# Fitting an antibody to a DUF1659 protein

A lysine sits at the centre of this site, on a strand where it follows two arginines, next to a helical patch of hydrophobic side chains. The target is a DUF1659 domain-containing protein from Clostridium oceanicum, and the binder is an antibody Fv. All structures here are models, so every effect on binding is a prediction rather than a measurement.

Target: MAVAAHKNDSDIVLTLAAGLDKDGKEILRRKTISKINVNANDEDLFTIATEIEKVLMYEVREINRVDKSALIQEG

Starting Fv: VH: QVQLQQPGAELVMPGASVKLSCKASGYTFTSVLLHWVKQRPGEGLEWIGEIIPRFGLTNDNQKFKGKATLTVDKSSSTAYMQLSSLTSEDSAVYYCARGDPELQSLFVMAYWGQGTSVTVSS VL: DIQMTQSPSSLSASLGGKVTITCKASQDISILVAWYQHKPGKGPRLLIHYADTLAPGIPSRFSGSGSGRDYSFSISNLEPVDIATYYCLQDQDSDTFGAGTKLELK

Here is the predicted structure of the unmutated complex.
Amino acid sequence: MAVAAHKNDSDIVLTLAAGLDKDGKEILRRKTISKINVNANDEDLFTIATEIEKVLMYEVREINRVDKSALIQEG
Amino acid sequence: QVQLQQPGAELVMPGASVKLSCKASGYTFTSVLLHWVKQRPGEGLEWIGEIIPRFGLTNDNQKFKGKATLTVDKSSSTAYMQLSSLTSEDSAVYYCARGDPELQSLFVMAYWGQGTSVTVSS
Amino acid sequence: DIQMTQSPSSLSASLGGKVTITCKASQDISILVAWYQHKPGKGPRLLIHYADTLAPGIPSRFSGSGSGRDYSFSISNLEPVDIATYYCLQDQDSDTFGAGTKLELK
């Protein structure tokens, strides 16, 4: 039984510094960028994230790529 | 003065598409995110998604993928939401909203349009 | 997905009184909660953000508090103009509204 993974969805998830709470602890917010080209390489996604950082005026603490794949029986 | 101008009403046929507009003025359009929110009659508010106008990149609520498509036209400072394959479930008021950088969050919906009432006739 | 459980769904209170509305998040949202007032025929109005910070122009009879998963919103000295539906919103990851609380005066 042959099974293949077919990537069909890619997102970028940014973790952003959203200031400090009353105890001085950093508040973190997450923002997802939907419908990223599934074939984009990681360097291009990192570049996109840094350009977004410039517009949002928030420091990016973490950049995650999230991919979703269907498992298809091939036969 | 920040304004988000939306048409008041749209009457549309089932199965058709409609493109709702949100014209921004009084601020730099590309400097804040825009959001779209749905409210059916007698129901609560439901977030549809947000768009970063400078890049046209979106954060889409999975519930509305395939239904709502968010775009912008930077030259006219206008955001658009296209609703496709309309059914009676799409009859609602649709709001656009933007963040406020002075609130230390570009993502909090601080300024709202007055909403467009979409009616899908049968 | 972060869920916001808002209570109660409706309230009836007297002019000059005080009401409290709560929202419980499905996870720690680190004070990233906002509160909105919504009246028919108008866009929603931001009242509070970061759990307890009044938005510009909002009177101090509106207040908020909470941390972690548990957040509260109160209106004191109720006025007729406060008849509205109130919503919490989490803003830590995407946006999720609570189901709303419809406030009426007795």

Binder residues carry HC or LC, for heavy or light chain, and are numbered sequentially along each chain. Residues without a prefix belong to the target. Each candidate is built on and compared with the parent, the best design so far.

## 1. HC position 107

Changing HC phenylalanine 107 to aspartate, in CDR-H3, improves predicted binding. The ring lies against Leu16, Arg29, Lys31, Leu56 and Tyr58, whereas the aspartate gives up that packing for a salt bridge with Lys31. With basic side chains so close, a negative charge appears to be worth more than hydrophobic bulk. This candidate becomes the parent.

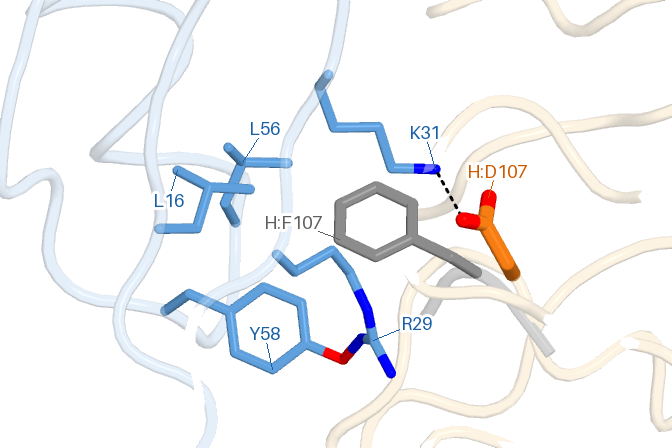
HC phenylalanine 107 to aspartate, with the old side chain gray, the new one orange, and target Leu16, Arg29, Lys31, Leu56 and Tyr58 blue. Each close-up shows one of several predicted models, with close polar atoms joined by dashes; the text goes by what most predictions agree on, which may be fewer bonds.

## 2. HC 31 and 58, LC 32

Together, HC serine 31 to lysine, HC threonine 58 to aspartate and LC leucine 32 to isoleucine sharply reduce predicted binding. HC Asp58 keeps the backbone pairing with Ser34, but other bonding to that serine is lost, including from HC Asp60. HC Lys31 still only grazes Val55, and LC Ile32 still meets Ile27 and Arg29. These modest changes do not readily explain so large a drop.

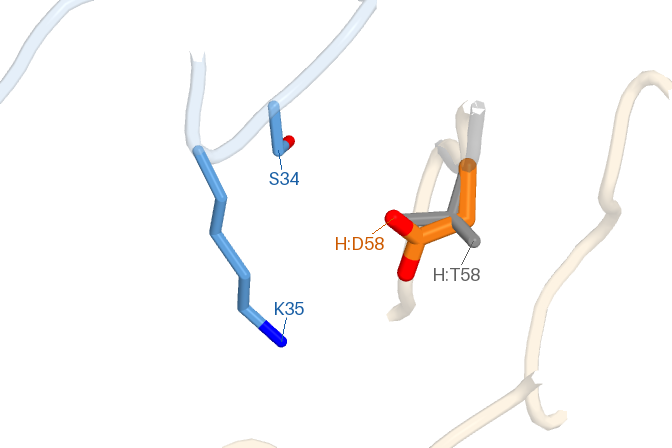
HC threonine 58 to aspartate, beside target Ser34 and Lys35.

## 3. HC 106, LC 32, 50 and 92

This candidate combines HC leucine 106 to serine, LC leucine 32 to tyrosine, LC tyrosine 50 to valine and LC glutamine 92 to leucine, and is strongly disfavored by the calculation. LC Tyr32 takes over the hydrogen bond to the Ala18 backbone that LC Val50 cannot make. However, LC 92 loses its backbone pairing with Arg30, and HC 106 its packing on Lys31, Leu56 and Tyr58.

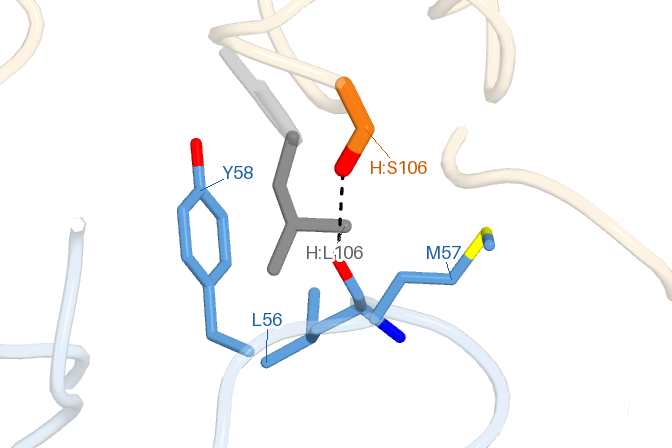
HC leucine 106 to serine near target Leu56, Met57 and Tyr58, with the old binder laid onto the new pose.

## 4. LC position 93

With LC aspartate 93 to tryptophan, in CDR-L3, predicted binding is essentially unchanged. The salt bridge to Arg30 disappears, while the indole rests on Val13 and Arg30 and hydrogen-bonds to Thr32. The exchange seems roughly even, and the parent keeps aspartate.

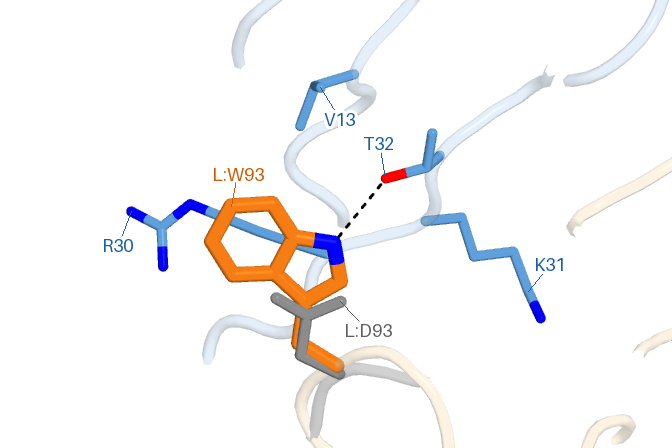
LC aspartate 93 to tryptophan, among target Val13, Arg30, Lys31 and Thr32.

## 5. HC position 106

Alone, HC leucine 106 to serine leaves predicted affinity about the same. A hydrogen bond to the Leu56 backbone replaces the hydrophobic packing, and the backbone bond to Tyr58 survives. The drop in candidate 3 therefore probably involves its LC substitutions. The parent stands.

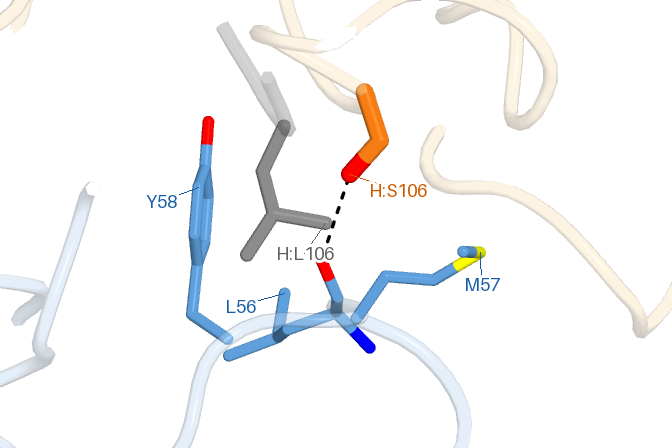
HC leucine 106 to serine beside target Leu56, Met57 and Tyr58, with the old binder superimposed on the new pose.

## 6. HC 50, 59 and 105

With HC glutamate 50 to aspartate, HC asparagine 59 to threonine and HC serine 105 to asparagine, predicted affinity increases. In CDR-H2, the shorter HC Asp50 retains the Lys31 salt bridge, and HC Thr59 adds hydrogen bonds to Lys31 and the Thr32 backbone. HC Asn105 keeps a bond to Arg29 but lets go of Tyr58, while HC Asp107 loses its bridge to Lys31. A better polar fit along the strand is plausible, though no substitution is isolated. All three pass into the new parent.

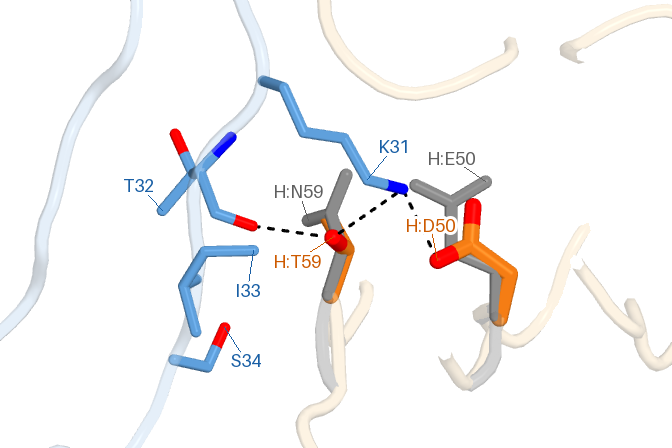
HC asparagine 59 to threonine and HC glutamate 50 to aspartate, along target Lys31, Thr32, Ile33 and Ser34.

## 7. HC 55 and 59, LC 93

Combining HC phenylalanine 55 to leucine, HC threonine 59 to asparagine and LC aspartate 93 to tryptophan leaves predicted binding about level. Leucine covers the same helical residues as the ring: Glu51, Ile52 and Val55. HC Asn59 gives up the threonine's hydrogen bonds, and LC Trp93 again reaches Val13 and Thr32. Either each effect is small or they cancel, and none is kept.

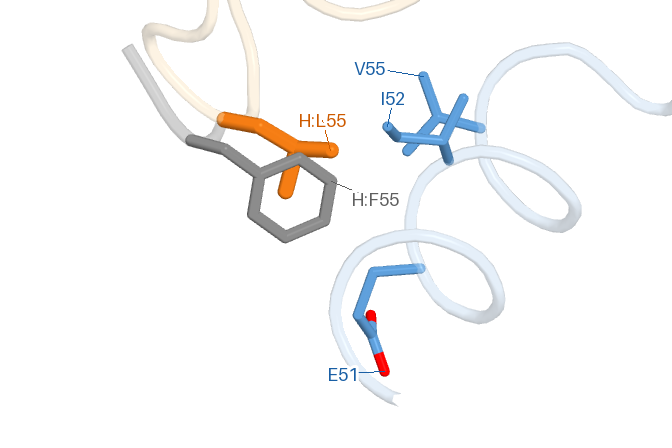
HC phenylalanine 55 to leucine, against target Glu51, Ile52 and Val55.

## 8. HC 50, 59 and 106, LC 92

The set of HC aspartate 50 to glutamate, HC threonine 59 to asparagine, HC leucine 106 to glycine and LC glutamine 92 to tyrosine is predicted to destabilize the complex. The HC 59 hydrogen bonds go, as does the bond from HC Asn105 to Arg29. Glycine has no side chain to lay on Leu56 and may loosen CDR-H3. New packing by LC Tyr92 on Leu28 and Arg29 apparently cannot compensate.

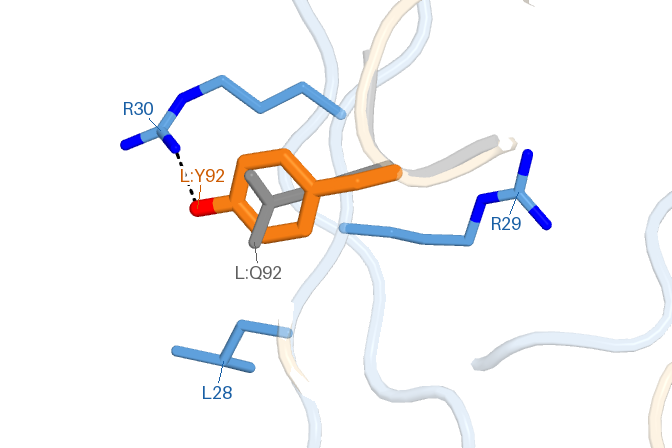
LC glutamine 92 to tyrosine, beside target Leu28, Arg29 and Arg30.

## 9. HC 30 and 55, LC 30 and 52

After HC threonine 30 to aspartate, HC phenylalanine 55 to glycine, LC serine 30 to leucine and LC aspartate 52 to serine, predicted affinity decreases. Glycine abandons Glu51, Ile52 and Val55, and HC Asp30 merely brushes the valine. LC Leu30 gains Leu28, while the LC 52 salt bridge with Lys22 becomes a hydrogen bond. Uncovering the helix is a likely cost, since the leucine tolerated in candidate 7 keeps it covered.

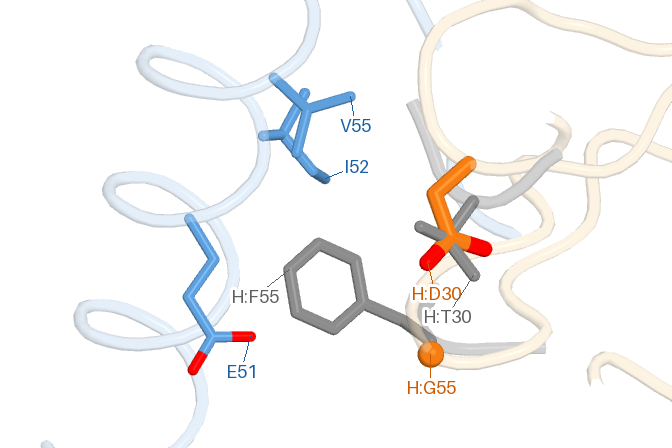
HC phenylalanine 55 to glycine and HC threonine 30 to aspartate, near target Glu51, Ile52 and Val55.

## 10. HC 31, 105 and 106

Here HC serine 31 to arginine, HC asparagine 105 to tyrosine and HC leucine 106 to histidine have little net effect on predicted binding. HC Tyr105 loses the Arg29 bond, but HC His106 spreads over Leu56, Met57 and Tyr58 and bonds to the Leu56 backbone. HC Arg31 stays at the margin of Val55. This part of CDR-H3 appears adaptable, and the parent is retained.

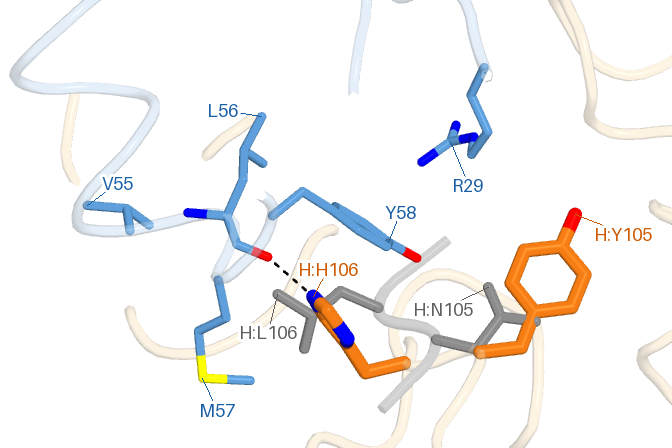
HC leucine 106 to histidine and HC asparagine 105 to tyrosine, with target Arg29, Leu56, Met57 and Tyr58.

## 11. HC 55, LC 32, 52 and 92

When HC phenylalanine 55 to tyrosine joins LC leucine 32 to aspartate, LC aspartate 52 to tryptophan and LC glutamine 92 to tryptophan, predicted affinity decreases steeply. HC Tyr55 adds hydrogen bonds to Glu51, and LC Trp92 lies on Arg29 and Arg30. But LC Trp52 forfeits the Lys22 salt bridge, and LC Asp32 loses the packing on Ile27 and Arg29. Despite the nearby arginine, LC 32 may need nonpolar surface more than charge.

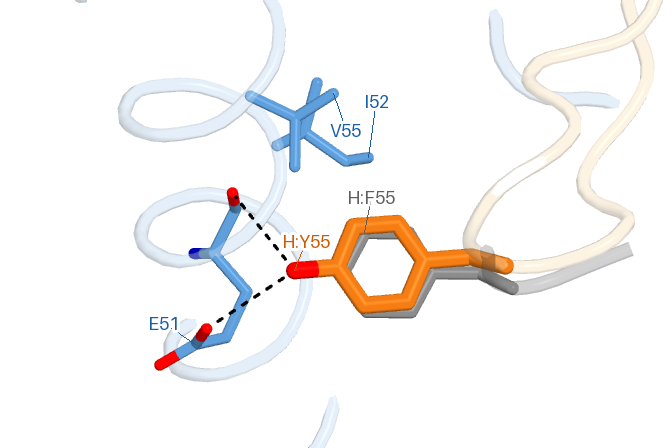
HC phenylalanine 55 to tyrosine, facing target Glu51, Ile52 and Val55.

## 12. HC 107, LC 30 and 31

With HC aspartate 107 to glutamate, LC serine 30 to glutamate and LC isoleucine 31 to valine, predicted binding is about unchanged. The longer acid at HC 107 moves its salt bridge from Arg29 to Lys31, suggesting that either partner serves. LC Glu30 bonds to the Leu28 backbone, and LC Val31 maintains contact with Ile27. Nothing is carried forward.

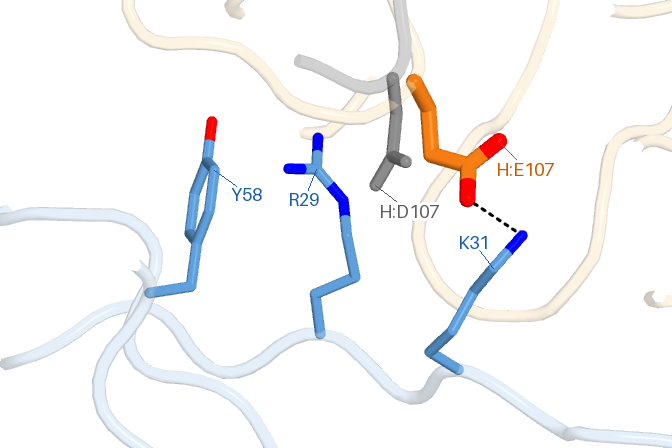
HC aspartate 107 to glutamate, among target Arg29, Lys31 and Tyr58.

## 13. HC 32 and 33, LC 92 and 93

The combination of HC valine 32 to tyrosine, HC leucine 33 to valine, LC glutamine 92 to phenylalanine and LC aspartate 93 to tryptophan is favored by the calculation. LC Phe92 packs along Arg29 while preserving the backbone pairing with Arg30. LC Trp93 trades its predecessor's salt bridge for Val13 and Thr32, and LC Asp91 loses its bridge to Arg29. In CDR-H1, HC Val33 stays on Leu56 and HC Tyr32 just reaches it; HC Ile52 now packs there too.

Because the tryptophan alone is neutral in candidate 4, the gain probably depends on its companions. All four enter the new parent.

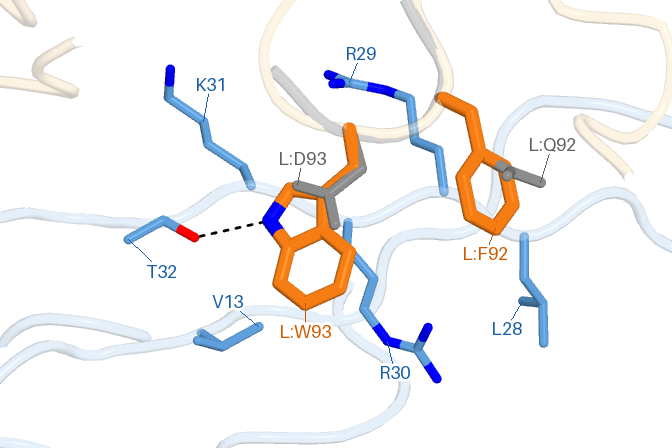
LC aspartate 93 to tryptophan and LC glutamine 92 to phenylalanine, over target Val13, Arg29, Arg30 and Thr32.

## 14. HC 31 and 106, LC 32 and 52

Taken together, HC serine 31 to lysine, HC leucine 106 to isoleucine, LC leucine 32 to proline and LC aspartate 52 to isoleucine are predicted to destabilize the complex greatly. Proline loses Ile27 and Arg29, the pose shifts, and HC Val33 and HC Ile52 leave Leu56. These losses seem to outweigh the wider packing of HC Ile106 on Lys31, Leu56 and Tyr58. HC Lys31 remains peripheral, and LC 52 has no lasting contact before or after.

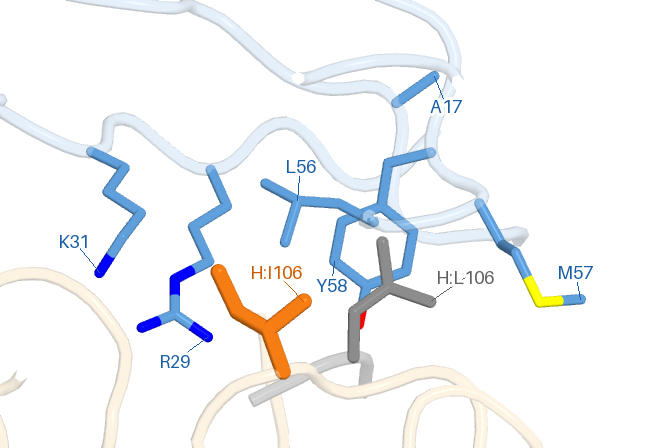
HC leucine 106 to isoleucine, near target Lys31, Leu56, Met57 and Tyr58.

## 15. HC 58, LC 50, 93 and 94

With HC threonine 58 to proline, LC tyrosine 50 to glutamine, LC tryptophan 93 to glutamate and LC serine 94 to histidine, predicted binding is much reduced. HC Pro58 still pairs with Ser34, and LC His94 only skims Thr32. LC Gln50 loses the Ala18 hydrogen bond, and LC Glu93 gives up Val13 and Thr32 without forming a bridge to Arg30. Packing on Leu56 also recedes, so the cost may be spread across both chains.

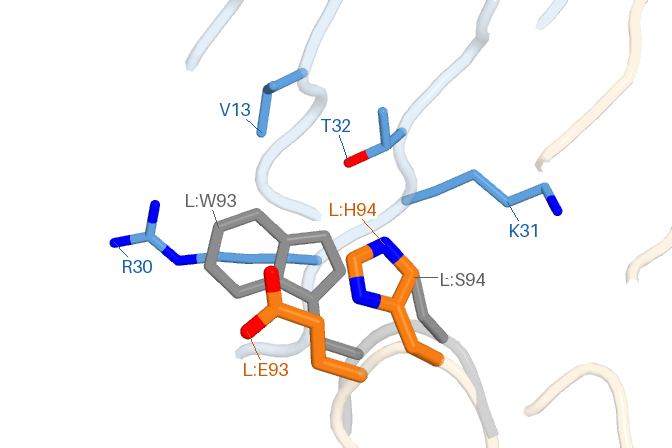
LC tryptophan 93 to glutamate and LC serine 94 to histidine, beside target Val13, Arg30 and Thr32.

## 16. HC 32, LC 32 and 93

The calculation strongly disfavors HC tyrosine 32 to isoleucine combined with LC leucine 32 to phenylalanine and LC tryptophan 93 to aspartate. Locally the contacts look reasonable: LC Phe32 adds Ala18, and LC Asp93, though losing Val13, bridges to Arg30 and bonds to Thr32. Yet HC Ile32, HC Val33 and HC Ile52 are all off Leu56. The bulkier LC 32 may disturb how the Fv sits, but the contacts do not settle the cause.

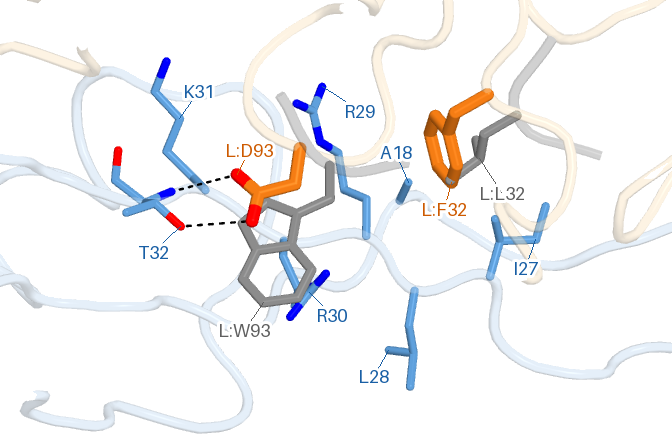
LC leucine 32 to phenylalanine and LC tryptophan 93 to aspartate, with target Ala18, Ile27, Arg29, Arg30 and Thr32.

## 17. LC position 94

Changing LC serine 94 to threonine leaves predicted affinity essentially where it is. Serine hardly reaches Arg30 and threonine makes no persistent contact, so there is little to gain or lose. The parent stands.

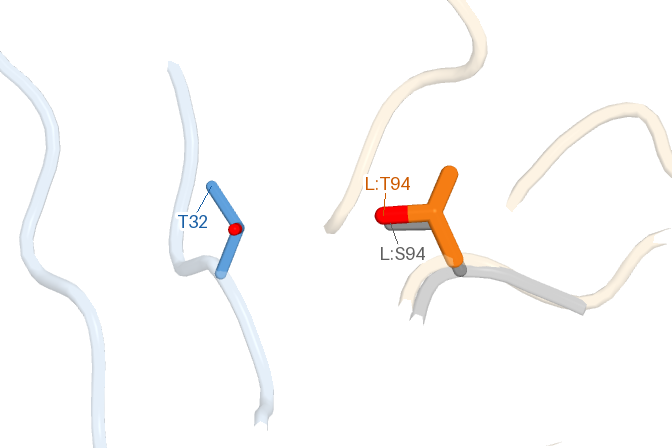
LC serine 94 to threonine, near target Thr32.

## What this target asks of a binder

Candidate 13 is the best design overall, carrying the substitutions of candidates 1, 6 and 13. Its predicted binding is greatly improved over the start, and its interface is modelled with confidence.

Final Fv: VH: QVQLQQPGAELVMPGASVKLSCKASGYTFTSYVLHWVKQRPGEGLEWIGDIIPRFGLTTDNQKFKGKATLTVDKSSSTAYMQLSSLTSEDSAVYYCARGDPELQNLDVMAYWGQGTSVTVSS VL: DIQMTQSPSSLSASLGGKVTITCKASQDISILVAWYQHKPGKGPRLLIHYADTLAPGIPSRFSGSGSGRDYSFSISNLEPVDIATYYCLQDFWSDTFGAGTKLELK

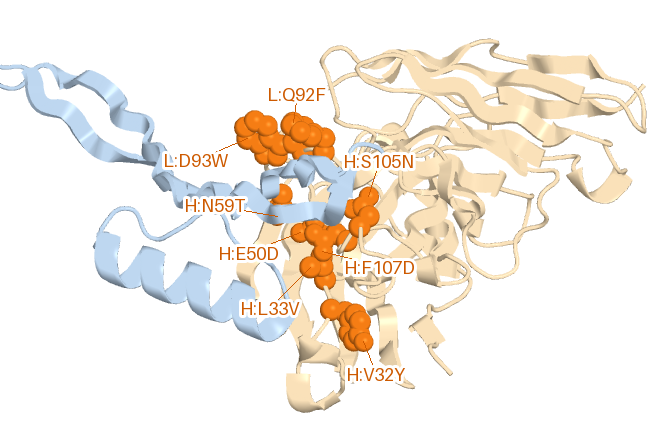
The final complex, with the target pale blue, the binder pale orange, and side chains that differ from the start as orange spheres.

The predictions favor acids at HC 50 and HC 107, facing Lys31 and Arg29; aspartate in place of phenylalanine at HC 107 is the only gain traced to a single substitution. The preferred design also follows the strand and its adjoining loop with hydrogen bonds, from LC 92 to Arg30, HC Thr59 to Lys31 and Thr32, and HC 58 to Ser34, while HC Asp60 bridges to Lys35.

Around this polar core, the models favor hydrophobic cover: phenylalanine or leucine at HC 55 on the helix, and HC Val33 and HC Ile52 on Leu56. Aromatics at LC 92 and LC 93 suit the long arginine side chains and Val13, at least in the combination of candidate 13. HC 105, HC 106 and LC 94 allow some variety.

The calculations argue for keeping LC Leu32 on Ile27 and Arg29, LC Tyr50 at the Ala18 backbone, and HC Thr58 beside Ser34, and for avoiding glycine at HC 55 or HC 106. Every candidate that replaces LC Leu32, even with isoleucine, has much lower predicted affinity. Each of these cautions, however, comes from substitutions made in groups and remains an inference.